# Fitting a nanobody to PtsN

The surface of PtsN covered by this nanobody centres on a helix that mixes leucines and alanines with polar side chains, bordered by loops, a strand and the C-terminal tail. The target is the phosphotransferase IIA-like nitrogen-regulatory protein of Undibacterium, and the binder is a 126-residue VHH with three binding loops, CDR1 to CDR3.

Target sequence: MNSFSKYLYPENILLNLCVEDKTQALVHIAALLEKQHQIDRGLIWGSLCAREKLGSTALGKGVALPHAQISALHHPMMVYASLATPIDFDSPDGLLVTELFVLLFPKERMDEHLQLLADVAGFVCDLPSRKRLCAAKDIESVLENFASWSIAPVST

Starting binder: QVQLVESGGGLVQAGGSLRLSCAVSGRIFSIGVMGWFRQAPGKEREFVATIIVPANILLYADSVKGRFTISRDTAKNMVFLQMNSLKIEDTALYYCAVQLKTRFSGGSLAENIDYWGQGTQVTVSS

Backbone model:
């Protein structure tokens, strides 16, 4: 079982999210986290926007991985969103984005949370894993696909 | 199987600049993370900067953010650390580090590094 699936709560899964652009997407996610987890939305939105200003978090092939350190967190937290309509996320391949994987982590123990970000990036960039997740029609299926992602053999 | 050779360290006055280089050779096709760590005398090794390769995500320790820049030359299998506005507290042995892709082991980034370089000394004087 992978080390990151436990940070994706059912209430943080948004299917067919209707937003018009990157700003609306990030504002919606910040509002979700404030409502569901009582984290200040200004802090979340501000931190995600500050990260985007350093360069787009779009990874290509229709996916973005917005991420930020949030001082109010005591443990990592993830949000998964599938978008009803593709949006522009300044992707390096010029394609529109249809999926968002958001990773938030506390400022303490940065080296442990950097490994978490590396692991999530590997998952998101693995096309077979993303295609299974994209086929999911409900929250339970999304959680199952996340939890079932297995460690591949180490190459020589 | 993977060998890391750092260069570019030395003695520099506070406020100065250095550029560290790390040549990566051997079987390099499965690299997931490349980066720099440092260790000052009497202290634990600490993260400085990293590139998460599949996503090209650049990350920096708070103590160096805005002053240091990590980059790579994929064609030459090189990773670089441009260090500007150096401070006395930046004095340390700097290690190039590589993590192979595809292991979810938990733990810290340092615990999951598969290959370390020998280190190159950076000494910042007043």

All structures and outcomes here are computed predictions, and real binding may differ. Numbering is sequential along each chain and follows no antibody scheme. Target residues are labelled as such; all others belong to the binder. Each round modifies the incumbent, the best design so far.

## Round 1: Gln99→Phe, Thr102→Ile, Ala110→Ser

In CDR3, Gln99 hydrogen-bonds to target Gln115, Thr102 grazes the target's tail, and Ala110 has no steady partner. The variant is predicted to gain affinity and becomes the incumbent.

The binder shifts, setting Phe99 against target Gln115 and Ser110 against target Ile151, while Ile102 only brushes the tail. Ile31 gains contacts, although Leu109 loses a backbone hydrogen bond to target Asp111. The added packing may outweigh the lost hydrogen bonds, but no single replacement can be credited.

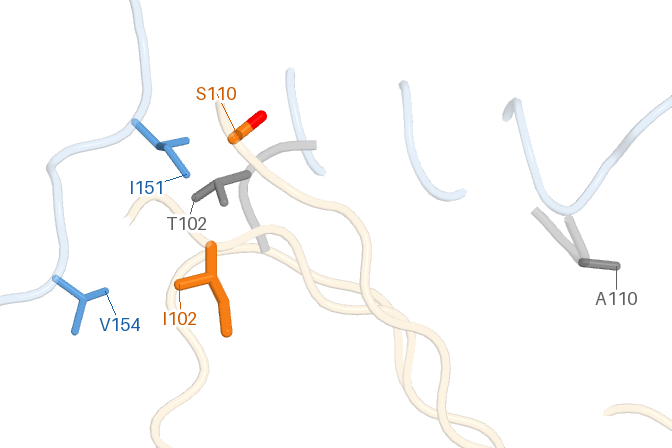
Thr102→Ile and Ala110→Ser near target Ile151 and Val154, with the old binder laid onto the new pose, old side chains gray, new ones orange and target residues blue. These views use one predicted model apiece and draw its polar contacts as dashes; the text counts only contacts that most of the models share.

## Round 2: Ile52→Leu, Ile102→Val, Arg103→Phe

Ile52 in CDR2 rests on target Leu117 and Ala118. In CDR3, Ile102 skims the tail, while Arg103 hydrogen-bonds to target Ser150, Ile151 and Val154. Our model estimates that these replacements greatly diminish binding.

No reliable pose emerges. Phenylalanine cannot supply arginine's side-chain hydrogen bonds, which is one possible cause.

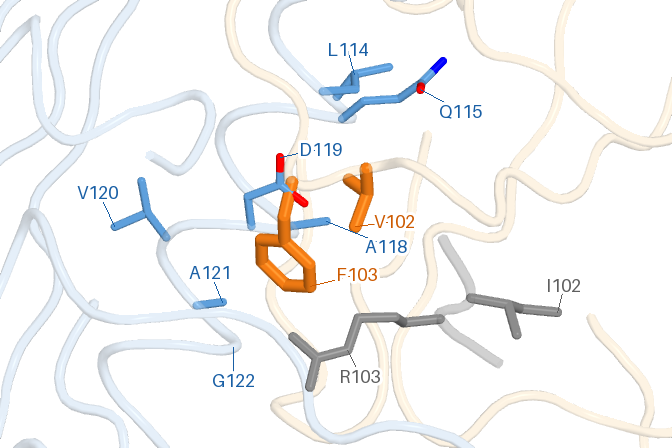
Arg103→Phe and Ile102→Val laid onto the earlier pose, with target residues including Gln115, Ala118 and Asp119.

## Round 3: Pro54→Val, Phe104→Tyr, Ser105→Pro

Pro54 in CDR2 touches target Ala121. In CDR3, Phe104 meets target Thr156, and Ser105 shares a backbone hydrogen bond with target Val154. With these replacements, the predicted interaction is reinforced, and all three are carried forward.

Val54 spans target Ala121 and Cys125, Pro105 lies against target Val154, and Tyr104 grazes the tail. Ile31 loses its recent contacts. Proline may help by stiffening CDR3, though its effect is not isolated.

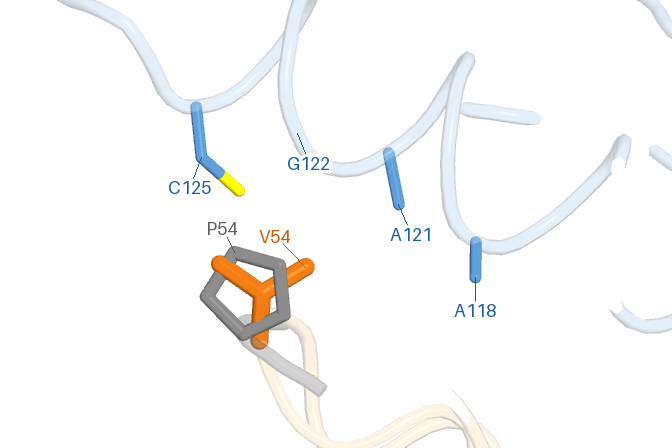
Pro54→Val beside target Ala118, Ala121, Gly122 and Cys125.

## Round 4: Val33→Tyr, Thr50→Glu, Ser110→Asp

Val33 in CDR1 and Thr50 in CDR2 both contact target Leu114, while Ser110 lightly touches target Ile151. The variant is expected to lose much of its affinity and is set aside.

The binder cannot be placed with confidence. A bulky ring and a charge that is costly to bury probably suit the space around this leucine poorly.

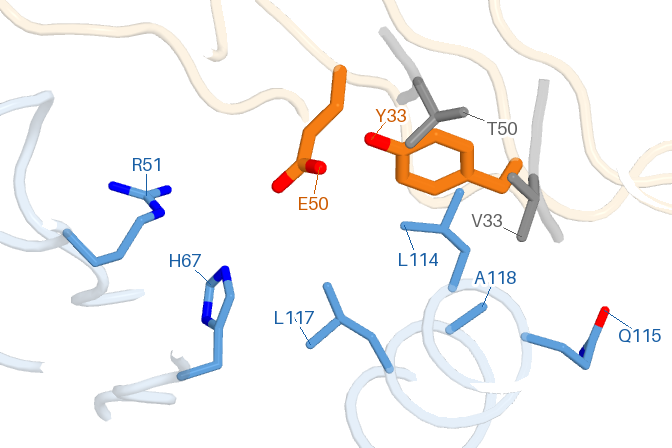
Val33→Tyr and Thr50→Glu with target residues including Leu114, Gln115 and Leu117.

## Round 5: Val54→Leu, Leu59→Ile, Tyr104→Phe

Val54 contacts target Ala121 and Cys125, the binder's Leu59 in CDR2 meets target Leu117, and Tyr104 skims the tail. Our model estimates sharply diminished binding, so the incumbent stays.

In a shifted pose, Ile59 reaches target Met110, Leu114 and Leu117. However, Leu54 misses target Cys125, Phe104 has no steady partner, and Phe37 and Phe99 leave target Asp111. The reshaped aliphatic side chains may gain local contact at the expense of the wider fit.

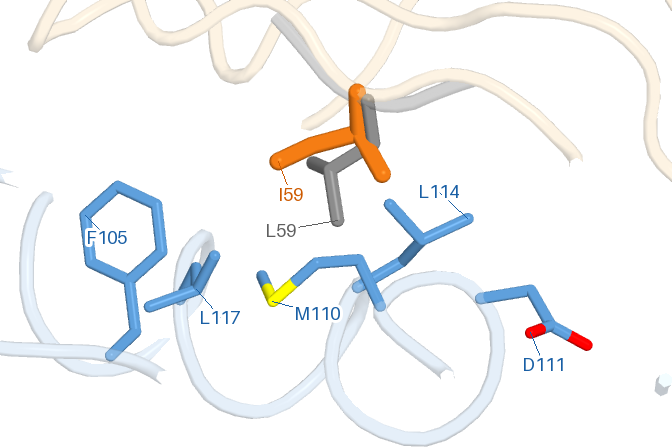
Leu59→Ile near target Met110, Leu114 and Leu117, with the old binder laid onto the new pose.

## Round 6: Phe29→Glu, Ala55→Gln, Pro105→Leu

Phe29 in CDR1 and Pro105 both rest on target Val154, and Ala55 in CDR2 touches target Leu59. Owing to these replacements, the modelled interaction is severely undermined.

There is no dependable pose to inspect. Two nonpolar contacts receive polar side chains and CDR3 loses a rigid proline, any of which could be responsible.

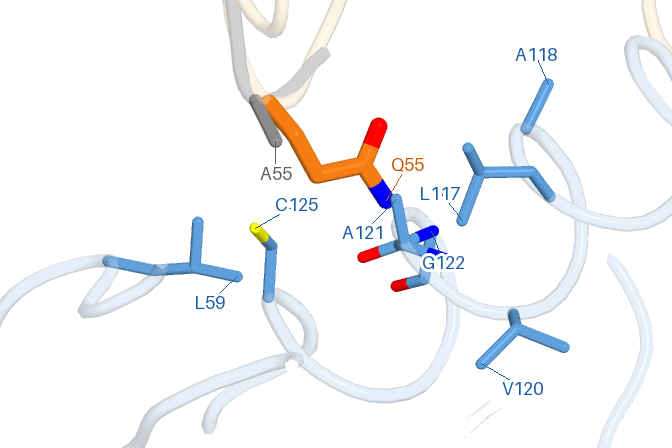
Ala55→Gln laid onto the earlier pose, near target Leu59, Leu117 and Ala121.

## Round 7: Ile28→Thr, Asp114→Asn

Neither Ile28 in CDR1 nor Asp114 in CDR3 steadily touches the target. The variant is predicted to gain affinity and becomes the incumbent.

The new residues also lack steady partners, but framework Phe37 now meets target Leu114, and Lys101 meets target Gln115. Direct contacts do not explain the gain, which may come from altered loop shape or charge.

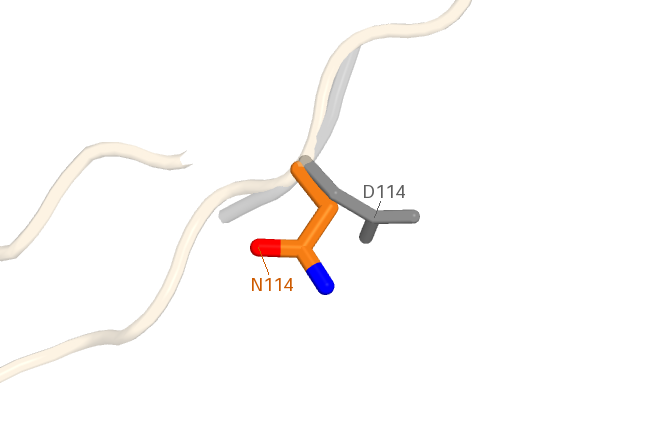
Asp114→Asn, with no target residue close enough to be drawn.

## Round 8: Phe29→Arg, Phe99→Met

Phe29 lies against target Val154, and Phe99 against target Asp111. Our model estimates that replacing both rings greatly diminishes binding.

Arg29 finds no steady partner, and Met99 moves to target Gln115 as the pose shifts. Ser108 gains a hydrogen bond to target Asp111, but Val33 and Phe37 release target Leu114. One or both rings may help seat the binder over that leucine.

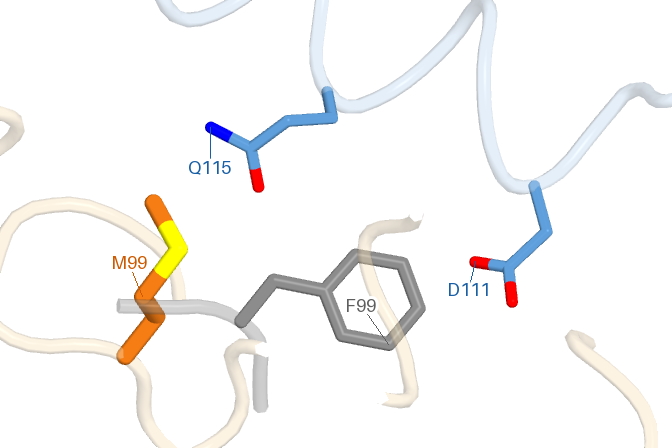
Phe99→Met beside target Asp111 and Gln115.

## Round 9: Ala55→Ile, Ile57→Glu, Pro105→Arg

Ala55 and Ile57 in CDR2 contact target Leu59, while Pro105 contacts target Val154. With these replacements, the predicted interaction is undermined, and the incumbent stands.

Glu57 forms a salt bridge with target Arg51 and a hydrogen bond to target His67, and Ile55 adds target Ala121. Yet Arg105 only skims the tail, and Lys65 leaves target Leu54. The new polar bonds may not repay the lost packing and the cost of shedding water.

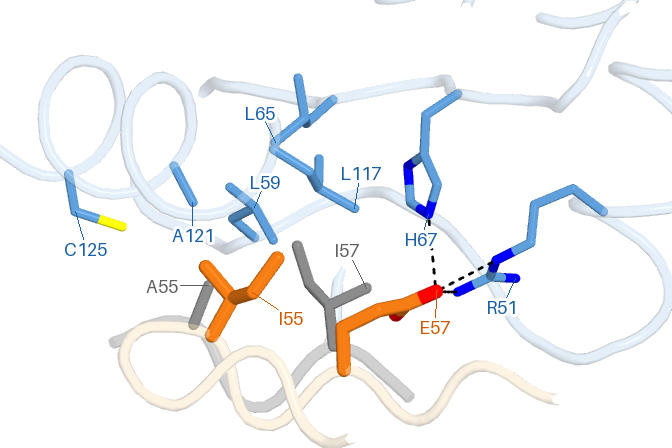
Ile57→Glu and Ala55→Ile near target Arg51, Leu59, His67 and Ala121.

## Round 10: Leu59→Arg, Arg103→Ile, Tyr104→Leu

The binder's Leu59 covers target Leu114 and Leu117. Arg103 hydrogen-bonds to the backbone of target Ile151 and Val154, and Tyr104 brushes the tail. The variant is expected to suffer a large loss of affinity.

No convincing pose is found. Plausible causes are the charge introduced at a hydrophobic patch and the removal of arginine's hold on the tail.

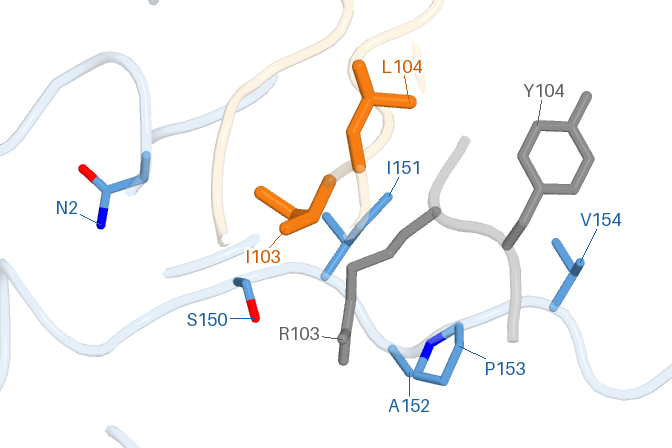
Arg103→Ile and Tyr104→Leu laid onto the earlier pose, near target Ile151, Pro153 and Val154.

## Round 11: Asn56→Asp, Lys101→Arg

Asn56 in CDR2 has no steady partner. Lys101 in CDR3 forms a salt bridge with target Asp119 and touches target Gln115 and Ile151. Our model estimates essentially unchanged binding, so neither replacement is kept.

Asp56 remains free of steady contact, and Arg101 preserves the salt bridge. Either positive side chain appears to serve here.

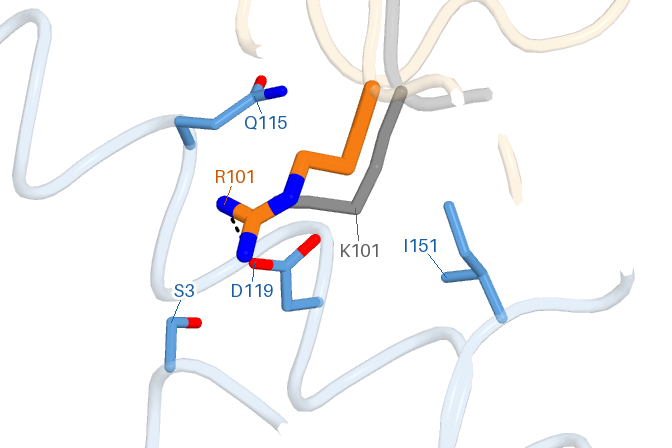
Lys101→Arg with target Ser3, Gln115, Asp119 and Ile151.

## Round 12: Phe29→Ile, Gly32→Met, Thr50→Trp

Phe29 contacts target Val154, Gly32 in CDR1 grazes target Ala118, and Thr50 meets target Leu114. Because of these replacements, the computed interaction is badly undermined.

The binder's placement becomes uncertain. Methionine and tryptophan are far larger than the residues they replace, so crowding against the helix is a likely reason.

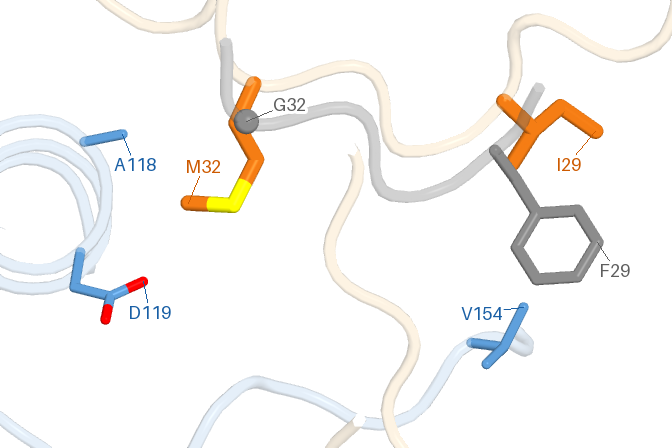
Gly32→Met and Phe29→Ile with target Ala118, Asp119 and Val154.

## Round 13: Val54→Pro, Lys101→Arg, Ser110→Pro

Val54 covers target Ala121, Gly122 and Cys125, Lys101 pairs with target Asp119, and Ser110 touches target Ile151. The variant is predicted to roughly match the affinity of the incumbent, which is retained.

Each new residue keeps those partners. Ile31 regains contacts, perhaps offsetting those lost by Phe29 and Phe37. The tolerated return of Pro54 suggests that valine is not essential there.

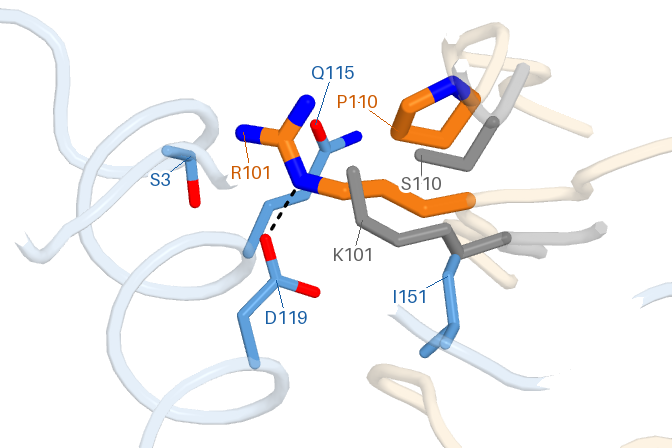
Lys101→Arg and Ser110→Pro near target Gln115, Asp119 and Ile151.

## Round 14: Ala55→Pro, Ile57→Leu, Leu59→Ile

Ala55 and Ile57 touch target Leu59, while the binder's own Leu59 rests on target Leu114 and Leu117. Our model estimates that these replacements strongly diminish binding.

Pro55 keeps its partner, and Leu57 adds target Leu65 and His67. Ile59 exchanges target Leu114 for target His67, Phe105 and Met110. Ile52 also leaves target Leu114, and Val54 leaves target Ala121, suggesting that peripheral contacts cannot make up for a looser fit on the helix.

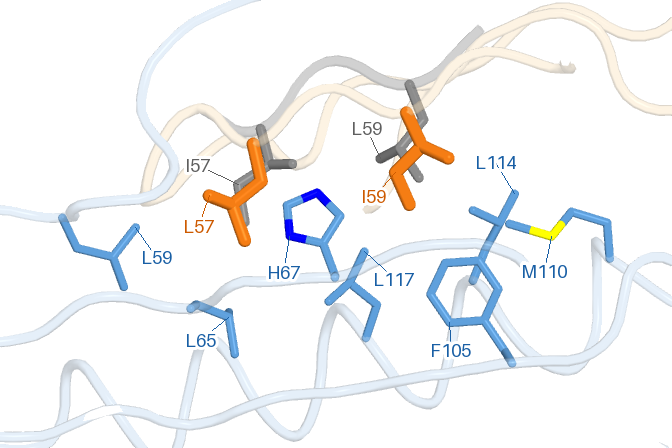
Ile57→Leu and Leu59→Ile among target Leu65, His67, Phe105, Leu114 and Leu117.

## Round 15: Ile52→Val, Leu59→Ile, Phe99→Tyr

Ile52 and the binder's Leu59 share target Leu114 and Leu117, Ile52 also reaches target Ala118, and Phe99 meets target Asp111. With these replacements, the predicted interaction is heavily undermined.

The binder shifts. Val52 retains only target Leu117, Ile59 moves to target Gln69, Phe105 and Met110, and Tyr99 meets target Leu114 as Phe47 leaves it. Even conservative replacements seem able to unseat this closely fitted patch.

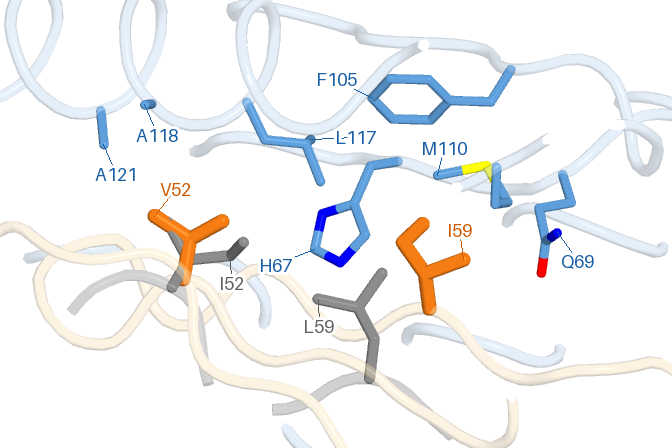
Leu59→Ile and Ile52→Val near target Gln69, Phe105, Met110 and Leu117.

## Round 16: Thr50→Leu, Pro105→Ile

Thr50 contacts target Leu114, and Pro105 contacts target Val154. The variant is expected to lose affinity steeply and is discarded.

No trustworthy pose results. Both new residues are hydrophobic, so the trouble may lie in extra bulk at position 50 or lost rigidity at position 105.

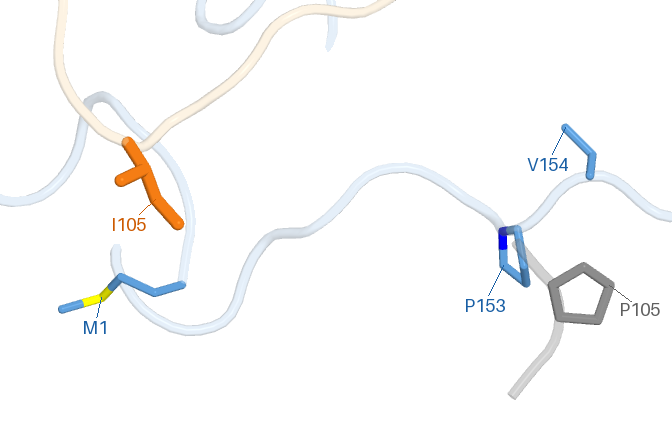
Pro105→Ile laid onto the earlier pose, near target Met1, Pro153 and Val154.

## What the predictions favor

The best design is the incumbent from round 7, predicted to bind far better than the start. It carries Ile28→Thr, Pro54→Val, Gln99→Phe, Thr102→Ile, Phe104→Tyr, Ser105→Pro, Ala110→Ser and Asp114→Asn.

Final binder: QVQLVESGGGLVQAGGSLRLSCAVSGRTFSIGVMGWFRQAPGKEREFVATIIVVANILLYADSVKGRFTISRDTAKNMVFLQMNSLKIEDTALYYCAVFLKIRYPGGSLSENINYWGQGTQVTVSS

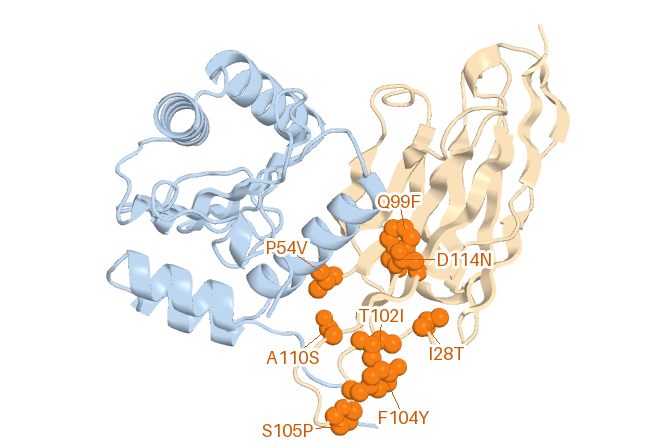
The whole final complex, with the target pale blue, the binder pale orange and side chains that differ from the start as orange spheres.

Because replacements come in groups, preferences at single positions remain inferences. The predictions favor a close, largely nonpolar fit around target Leu114 and Leu117, supplied by Val33, Phe37, Phe47, Thr50, Ile52 and Leu59 of the binder. Nearby, they favor valine or proline at position 54, nonpolar Ala55 and Ile57 against target Leu59, Phe99 against target Asp111, and lysine or arginine at position 101 opposite target Asp119. On the target's tail, they favor packing by Phe29 and Pro105 together with hydrogen bonds from Arg103.

They argue against bulky or charged residues at positions 32, 33 and 50, and against giving up Phe29, Arg103 or Pro105. Isoleucine at binder position 59 accompanies a large predicted loss in all three variants that carry it. Above all, the predictions disfavor gaining contacts at the rim by loosening the fit on the central helix.